Biochemist: The target is small ribosomal subunit protein uS7c: MARKRISGKRVQPLDPKYQNSNVQNLVNHVLKLGKKQLAYRLVYKALELAESKTNQDAIEILDEAINQATPSTVVKARRIRGSAQQVPRDIKPETGKALAIRWLVSAARARTNVGMANKLANELIDASQGQGGAVRKRQETHRMAESNRQSAG

The starting binder is a nanobody: QVQLVESGGGSVQPGGSLRLSCVVSGYTFGIYFMGWFRQVPGKGLEWVSGIYAIDGDAYYADSVKGRFTISQDNAKNTVYLQMNSLKPEDTAMYYCAALQDGGTGGRSRRYWGKGTQVTVSS

Structure prediction before any mutation:
């Protein structure tokens, strides 16, 4: 699907099944790792599995998983007086959401469950409950940012 | 418009086996997932197993892997749960569940059976 501009902002196409931007963003990240049709099939199966395993709507699970995994601050390496330093940087919500989606996919891939759709479903469920690899990555990132902020102070 | 009827529950000794059946009737078009949940009195609903109707892939909770097998017979609109090596902690009311596609932009519909009791006495 082609991106369109409306009212001065880019409008990304919505996924054909759920008509949801978070679903489309998840597919787009999975697409970067594989083929287009496989990415849609994988994401839809994962969402359907997450819904079937829980008594919750798939979109509510996804939205909460992303919310739980979204950082507000990260660290970036910079050279200060010839030395590489880790410096905290507050980030925009859009950037944080993109990181959350990347971390969700990466954490899913690291799981030992059979099949990537099952791995992704389980990571989304766990993240929606404040658990899982993506949420741990967010927590660690925030601890590093806070540690560097205090040291820089 | 979708009705689910479970059968096959009962009492067995530890180590025994039971086969649960769930017959699906009514407007079954668009059902993409069938599965089993269980509930111990005073506790929440626990997912047990599911089968993805499109490709037949089966999924299991860790607590039942290797002991339970889910299968389907599309000609009879029936889903089975073969439960082997039953343990006292498997004692619960077992519910069949189905998910039906709600269409583009719509929410899936979830249907439940009335349940069938499984009791594993020690």
């Amino acid at each position: 699907m082609a991106r369109k501009r409306i009212s001065g902002k880019r409008v990304q196409p919505l996924d054909p099944k759920y008509q949801n931007s978070n679903v489309q963003n998840l597919v787009n990240h999975v697409l970067k790792l594989g083929k287009k049709q496989l990415a849609y099939r994988l994401v839809y199966k994962a969402l359907e599995l997450a819904e079937s395993k829980t008594n919750q709507d798939a979109i509510e699970i996804l939205d909460e998983a992303i919310n739980q995994a979204t950082p507000s601050t990260v660290v970036k390496a910079r050279r200060i007086r010839g030395s590489a330093q880790q410096v905290p940087r507050d980030i925009k919500p859009e950037t944080g959401k993109a990181l959350a989606i990347r971390w969700l996919v990466s954490a899913a891939r690291a799981r030992t469950n059979v099949g990537m759709a099952n791995k992704l479903a389980n990571e989304l469920i766990d993240a929606s409950q404040g658990q899982g690899g993506a949420v741990r990555k967010r927590q660690e990132t925030h601890r590093m940012a806070e540690s560097n902020r205090q040291s820089a102070g | 418009q979708v009705q689910l009827v479970e059968s096959g529950g009962g009492s067995v000794q530890p180590g025994g086996s039971l086969r649960l059946s769930c017959v699906v009737s009514g407007y079954t078009f668009g059902i993409y997932f069938m599965g089993w949940f269980r509930q111990v009195p005073g506790k929440g609903l626990e997912w047990v197993s599911g089968i993805y109707a499109i490709d037949g892939d089966a999924y299991y909770a860790d607590s039942v892997k290797g002991r339970f097998t889910i299968s389907q017979d599309n000609a009879k609109n029936t889903v089975y749960l073969q439960m082997n090596s039953l343990k006292p902690e498997d004692t619960a009311m077992y519910y069949c569940a189905a998910l039906q596609d709600g269409g583009t932009g719509g929410r899936s519909r979830r249907y439940w059976g009335k349940g069938t009791q499984v009791t594993v006495s020690s």

Structural biologist: All structures and outcomes here come from computation, not from experimental measurement.

Biochemist: The first round is T104->P in the binder's CDR3, where threonine rests against target Q19. Is affinity predicted to be enhanced over the starting design?

Structural biologist: No, greatly diminished, so the starting design remains the current lead. No reliable binding pose emerges. Proline may restrict the loop unfavourably in this sequence.

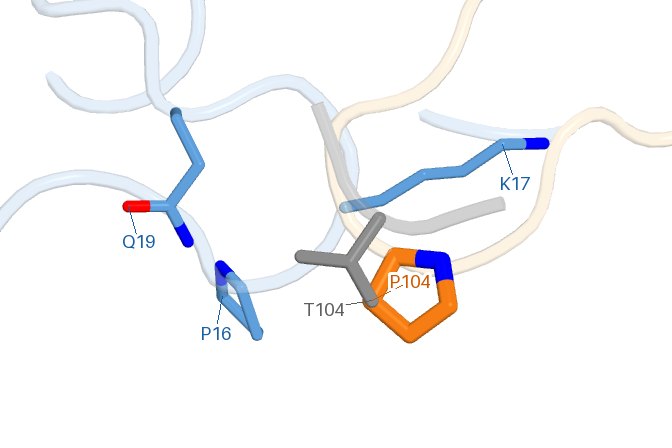
T104->P overlaid on the earlier pose near target P16, K17 and Q19, with the old side chain gray, the new one orange and target residues blue. In every panel, a dashed line is a polar contact in that particular model; the text goes by what most predictions agree on, which may be fewer bonds.

Biochemist: Consider Y52->L + T104->P + S108->G. The binder's CDR2 tyrosine touches target K45 and hydrogen-bonds to E48, the threonine meets target Q19, and the CDR3 serine grazes target E51. Does this raise, lower or preserve predicted binding?

Structural biologist: It lowers it sharply, and the lead stays. The binder cannot be placed confidently. The proline was already costly alone, so the other substitutions are hard to judge.

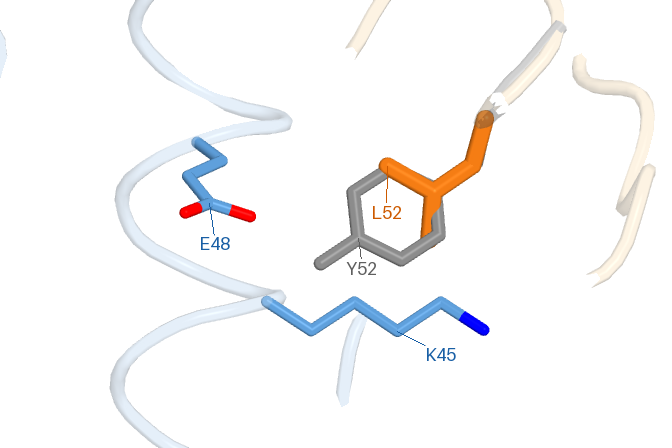
Y52->L overlaid on the earlier pose, with target K45 and E48.

Biochemist: Next is Y52->T + D57->I + L99->T. The tyrosine contacts target K45 and E48, the CDR2 aspartate salt-bridges that lysine, and the CDR3 leucine lies against target E51 and S52. Do the predictions favour or disfavour this?

Structural biologist: They strongly disfavour it, and it is dropped. No dependable pose appears. Removing a charge pair along with packing surface could explain that, but no substitution is isolated.

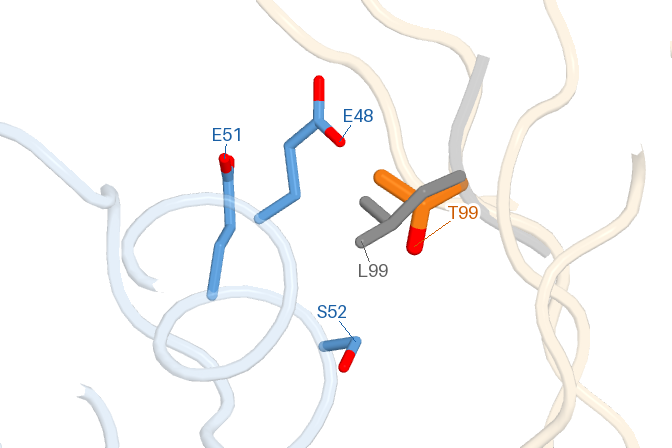
L99->T overlaid on the earlier pose, with target E48, E51 and S52.

Biochemist: Can you tell me whether F33->N + G105->D + R107->V damages the interface? The CDR1 phenylalanine covers target L49 and S52. In CDR3, the glycine makes a backbone hydrogen bond with target K17, while the arginine touches target D57 and salt-bridges E60.

Structural biologist: Yes, predicted binding suffers badly, so the lead stands. With the pose uncertain, I can only suspect lost aromatic packing, lost charge pairing or a stiffer loop.

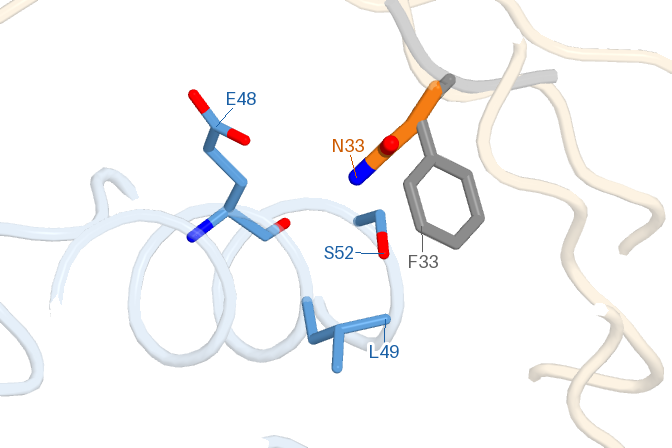
F33->N overlaid on the earlier pose, with target E48, L49 and S52.

Biochemist: Y52->F alone keeps the ring that meets target K45 and E48, without the hydroxyl that bonds to E48. Is modelled affinity enhanced over the current lead?

Structural biologist: No, much diminished, and tyrosine stays. There is no convincing pose, which suggests this version of the binder depends on that hydrogen bond.

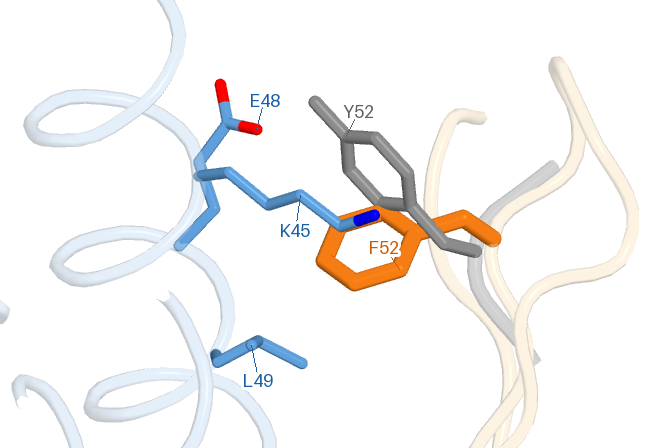
Y52->F overlaid on the earlier pose, with target K45, E48 and L49.

Biochemist: Consider Y52->S + D57->S + R107->G. The CDR2 pair engages target K45 and E48, and the arginine reaches target D57 and E60. What happens to predicted binding?

Structural biologist: It falls steeply, and nothing is kept. The binder's placement is unresolved. These small residues probably cannot reach the charged partners, though their separate effects are unknown.

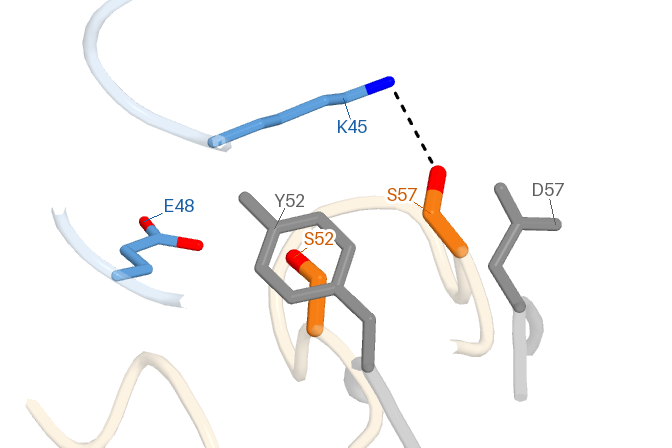
Y52->S + D57->S, with target K45 and E48.

Biochemist: R110->H replaces a CDR3 arginine that hydrogen-bonds to the backbone of target E51 and T54. Does it favour binding or disfavour it?

Structural biologist: It is predicted to disfavour it, so arginine stays. No trustworthy pose results. Perhaps the shorter histidine misses those backbone carbonyls.

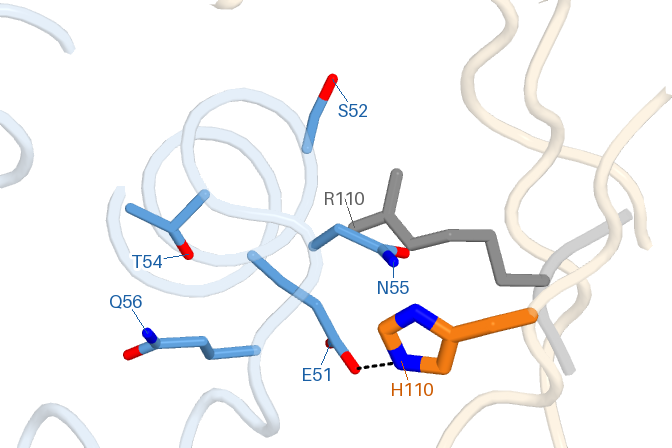
R110->H, with target E51, S52, T54, N55 and Q56.

Biochemist: Does Y32->I + L99->K + R110->H damage the interface? This CDR1 tyrosine touches target E48, the leucine target E51 and S52, and the arginine the nearby target backbone.

Structural biologist: No, predicted binding holds about level, and the lead is unchanged. Isoleucine still touches target E48, now joined by binder F33. Lysine salt-bridges target E51, and histidine hydrogen-bonds to target N55. Together these may offset losing the arginine.

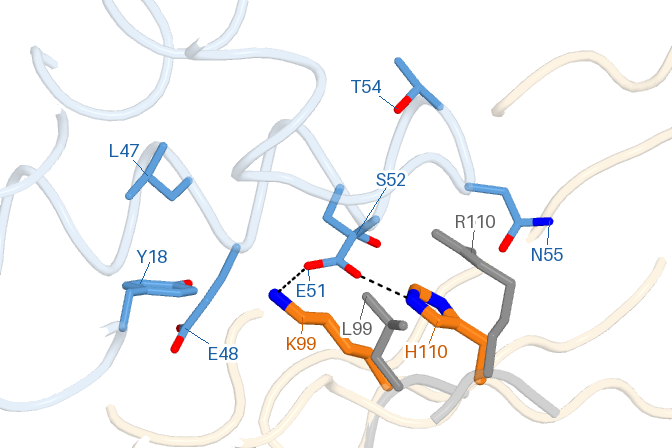
L99->K + R110->H, with target residues including E48, E51 and N55.

Biochemist: D101->R changes a CDR3 aspartate with no consistent target contact. Is affinity expected to be enhanced?

Structural biologist: Yes, greatly enhanced in the prediction, and this becomes the current lead. The arginine salt-bridges target E48, and binder S108 gains a hydrogen bond to target E51. Reversing the charge beside this acidic helix face probably outweighs repulsion from nearby target K17.

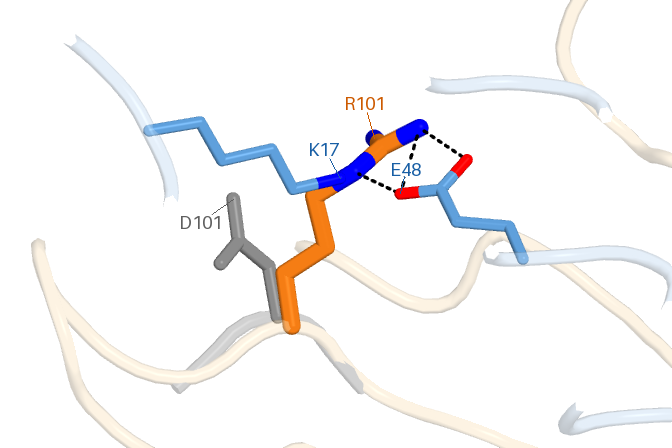
D101->R, with target K17 and E48.

Biochemist: Consider Y52->F on this lead, where tyrosine still touches target K45 and bonds to E48. Does it raise, lower or preserve binding?

Structural biologist: It lowers computed binding greatly and is discarded. The ring still packs, but its hydrogen bond disappears, as do those from binder Y59 to target K45 and binder S108 to target E51. The hydroxyl may steady a wider network here.

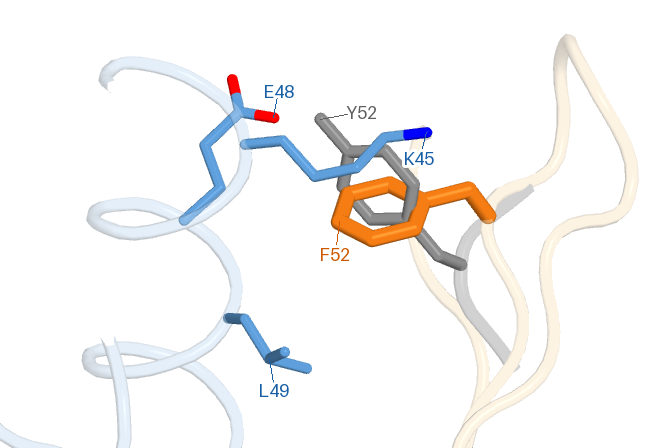
Y52->F, with target K45, E48 and L49.

Biochemist: A53->P alters a CDR2 alanine that makes no lasting contact with the target. Is that favourable or unfavourable?

Structural biologist: Very unfavourable for predicted binding, so alanine stays. Proline makes no regular contact either, yet binder Y59 loses its bond to target K45, and binder R107 its packing against target D57. An indirect change in loop shape seems plausible.

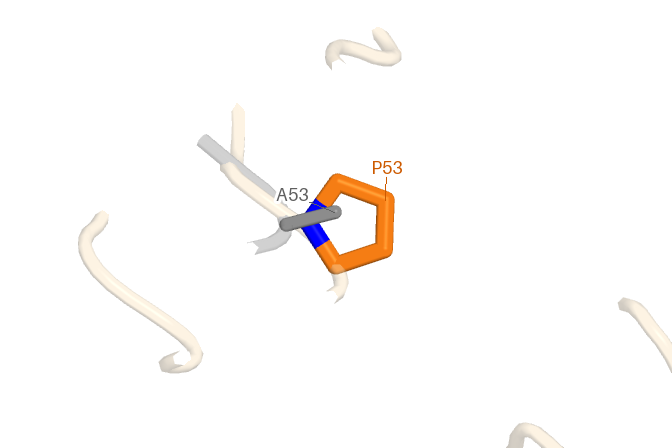
A53->P, with no target residue close enough to draw.

Biochemist: Would Y32->A + F33->T + M34->L in CDR1 harm the interface? The tyrosine now touches target E48 and bonds to E51, the phenylalanine covers target L49 and S52, and the methionine has no stable target contact.

Structural biologist: No, predicted binding benefits, and all three enter the current lead. Alanine still meets target E48, threonine hydrogen-bonds to target S52, and leucine remains without a steady partner. Binder R101 gains packing against target E48, and binder R110 bonds to the backbone of target S52, although binder S108 loses its bond. Smaller side chains may allow a closer fit, but the credit belongs to the set.

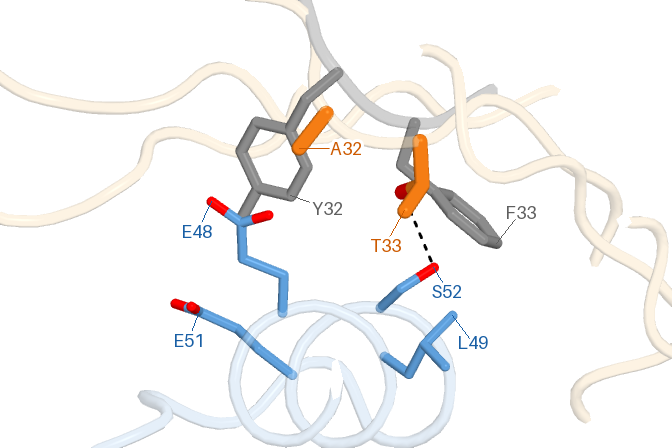
Y32->A + F33->T, with target E48, L49, E51 and S52.

Biochemist: Y52->M replaces a ring that now contacts target K45, E48 and L49, still bonding to E48. Is predicted affinity enhanced?

Structural biologist: No, comparable, and the lead keeps tyrosine. Methionine lies against target K45 and L49 without the hydrogen bond. Nonpolar packing may be enough in this background.

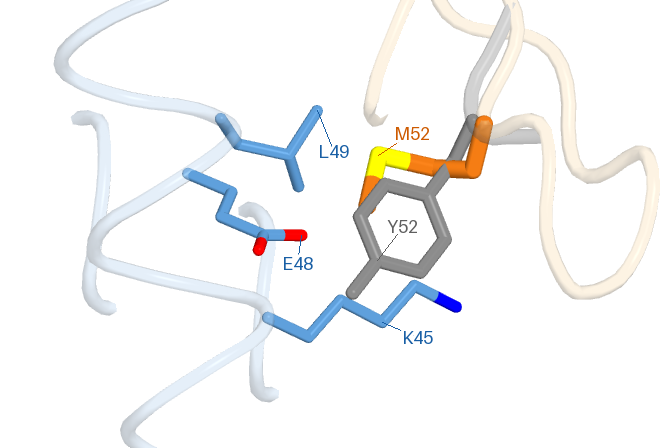
Y52->M, with target K45, E48 and L49.

Biochemist: Consider G105->H, at the CDR3 glycine whose backbone pairs with that of target K17. Is binding raised, lowered or preserved?

Structural biologist: Roughly preserved in the prediction, so glycine stays. The backbone bond goes, and histidine takes over contact with target Q19 from binder T104, possibly an even trade.

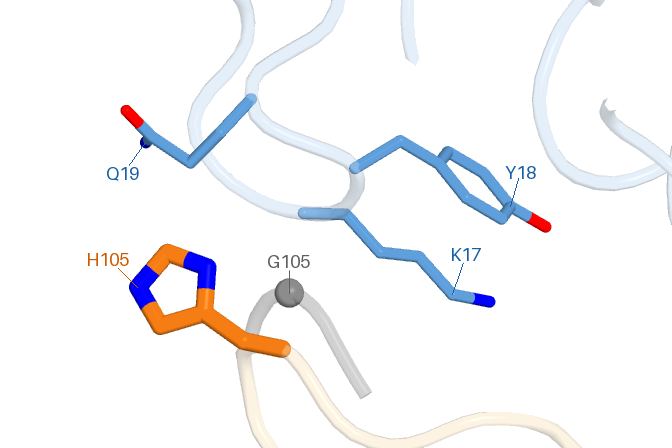
G105->H, with target K17, Y18 and Q19.

Biochemist: Y52->R puts a positive charge where the tyrosine meets target K45, E48 and L49. Does that favour or disfavour binding?

Structural biologist: It strongly disfavours modelled binding and is not kept. Arginine salt-bridges target E48, but the pose shifts. Despite new contacts with target N55 and D57, binder D55 loses its bridge to target K45, and binder A32 and R101 stop packing against target E48. Repulsion from the lysine may contribute.

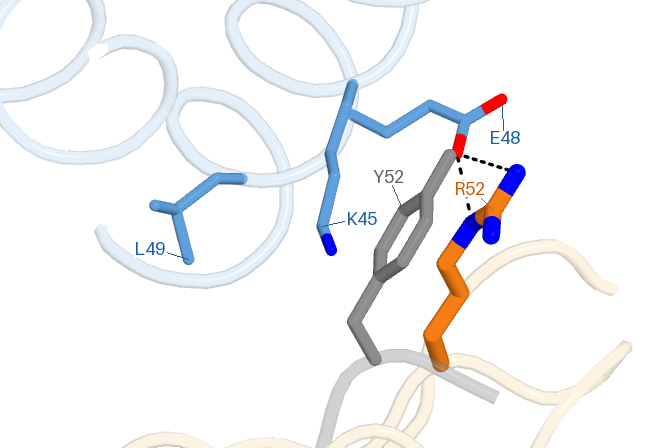
Y52->R, with target K45, E48 and L49.

Biochemist: Can you say whether Y52->F + G103->P + T104->P damages the interface? The tyrosine has those same partners, the CDR3 glycine brushes target K17, and the threonine meets target Q19.

Structural biologist: No, binding is expected to hold, and the lead stays. Phenylalanine keeps the ring's packing, while the prolines only skim the target loop. Binder A32 and R110 lose some packing. Two of these substitutions were very costly in earlier backgrounds, and the contacts don't explain their tolerance here.

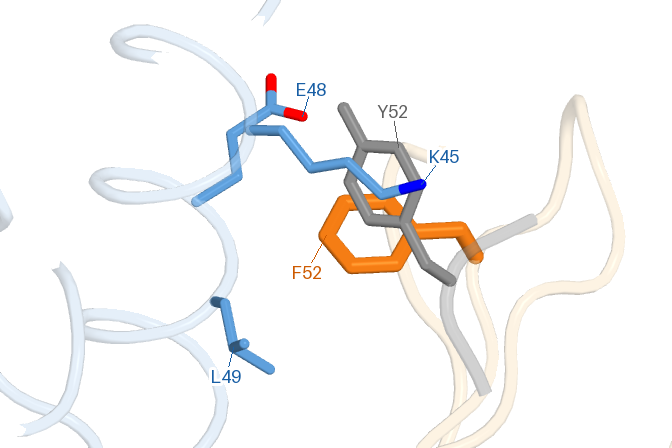
Y52->F, with target K45, E48 and L49.

Biochemist: Which design is best overall?

Structural biologist: The one carrying Y32->A + F33->T + M34->L + D101->R: QVQLVESGGGSVQPGGSLRLSCVVSGYTFGIATLGWFRQVPGKGLEWVSGIYAIDGDAYYADSVKGRFTISQDNAKNTVYLQMNSLKPEDTAMYYCAALQRGGTGGRSRRYWGKGTQVTVSS

Its predicted binding is far better than the starting design's, with moderate confidence in the interface.

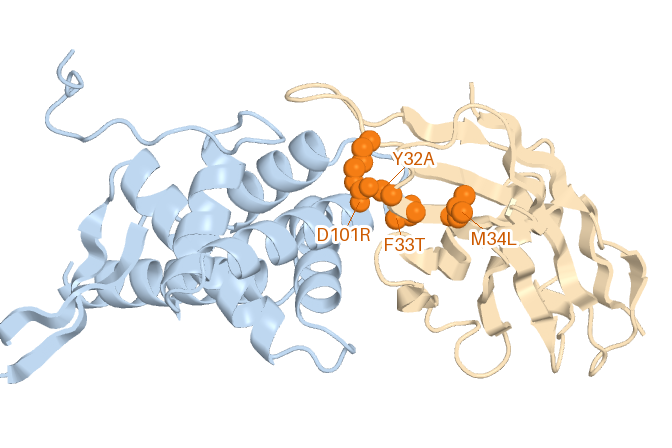
The final complex, with the target pale blue, the binder pale orange and side chains that differ from the start as orange spheres.

Biochemist: What does this target want from a binder?

Structural biologist: The predictions favour matching the charges along the target helix from K45 to K53. Acidic binder D55 and D57 pair with target K45, supported by a hydrogen bond from binder Y59. Basic binder R101, the clearest single gain, pairs with target E48. Binder R107 pairs with target D57, and the long binder R110 reaches the helix backbone.

They also favour small binder A32 and T33, adopted together with L34, with the threonine bonding to target S52. Binder L99 packs along the helix, and the binder's aromatic F37 and W47, never varied, rest against target K53. Tyrosine is the safest choice at binder position 52, although methionine, or phenylalanine alongside the CDR3 prolines, is tolerated after the CDR1 changes.

On the binder, the predictions argue against arginine at 52, proline at 53, and combinations that strip away salt bridges and packing together. Proline at 104 and histidine at 110 are risky, each being tolerated only alongside other substitutions.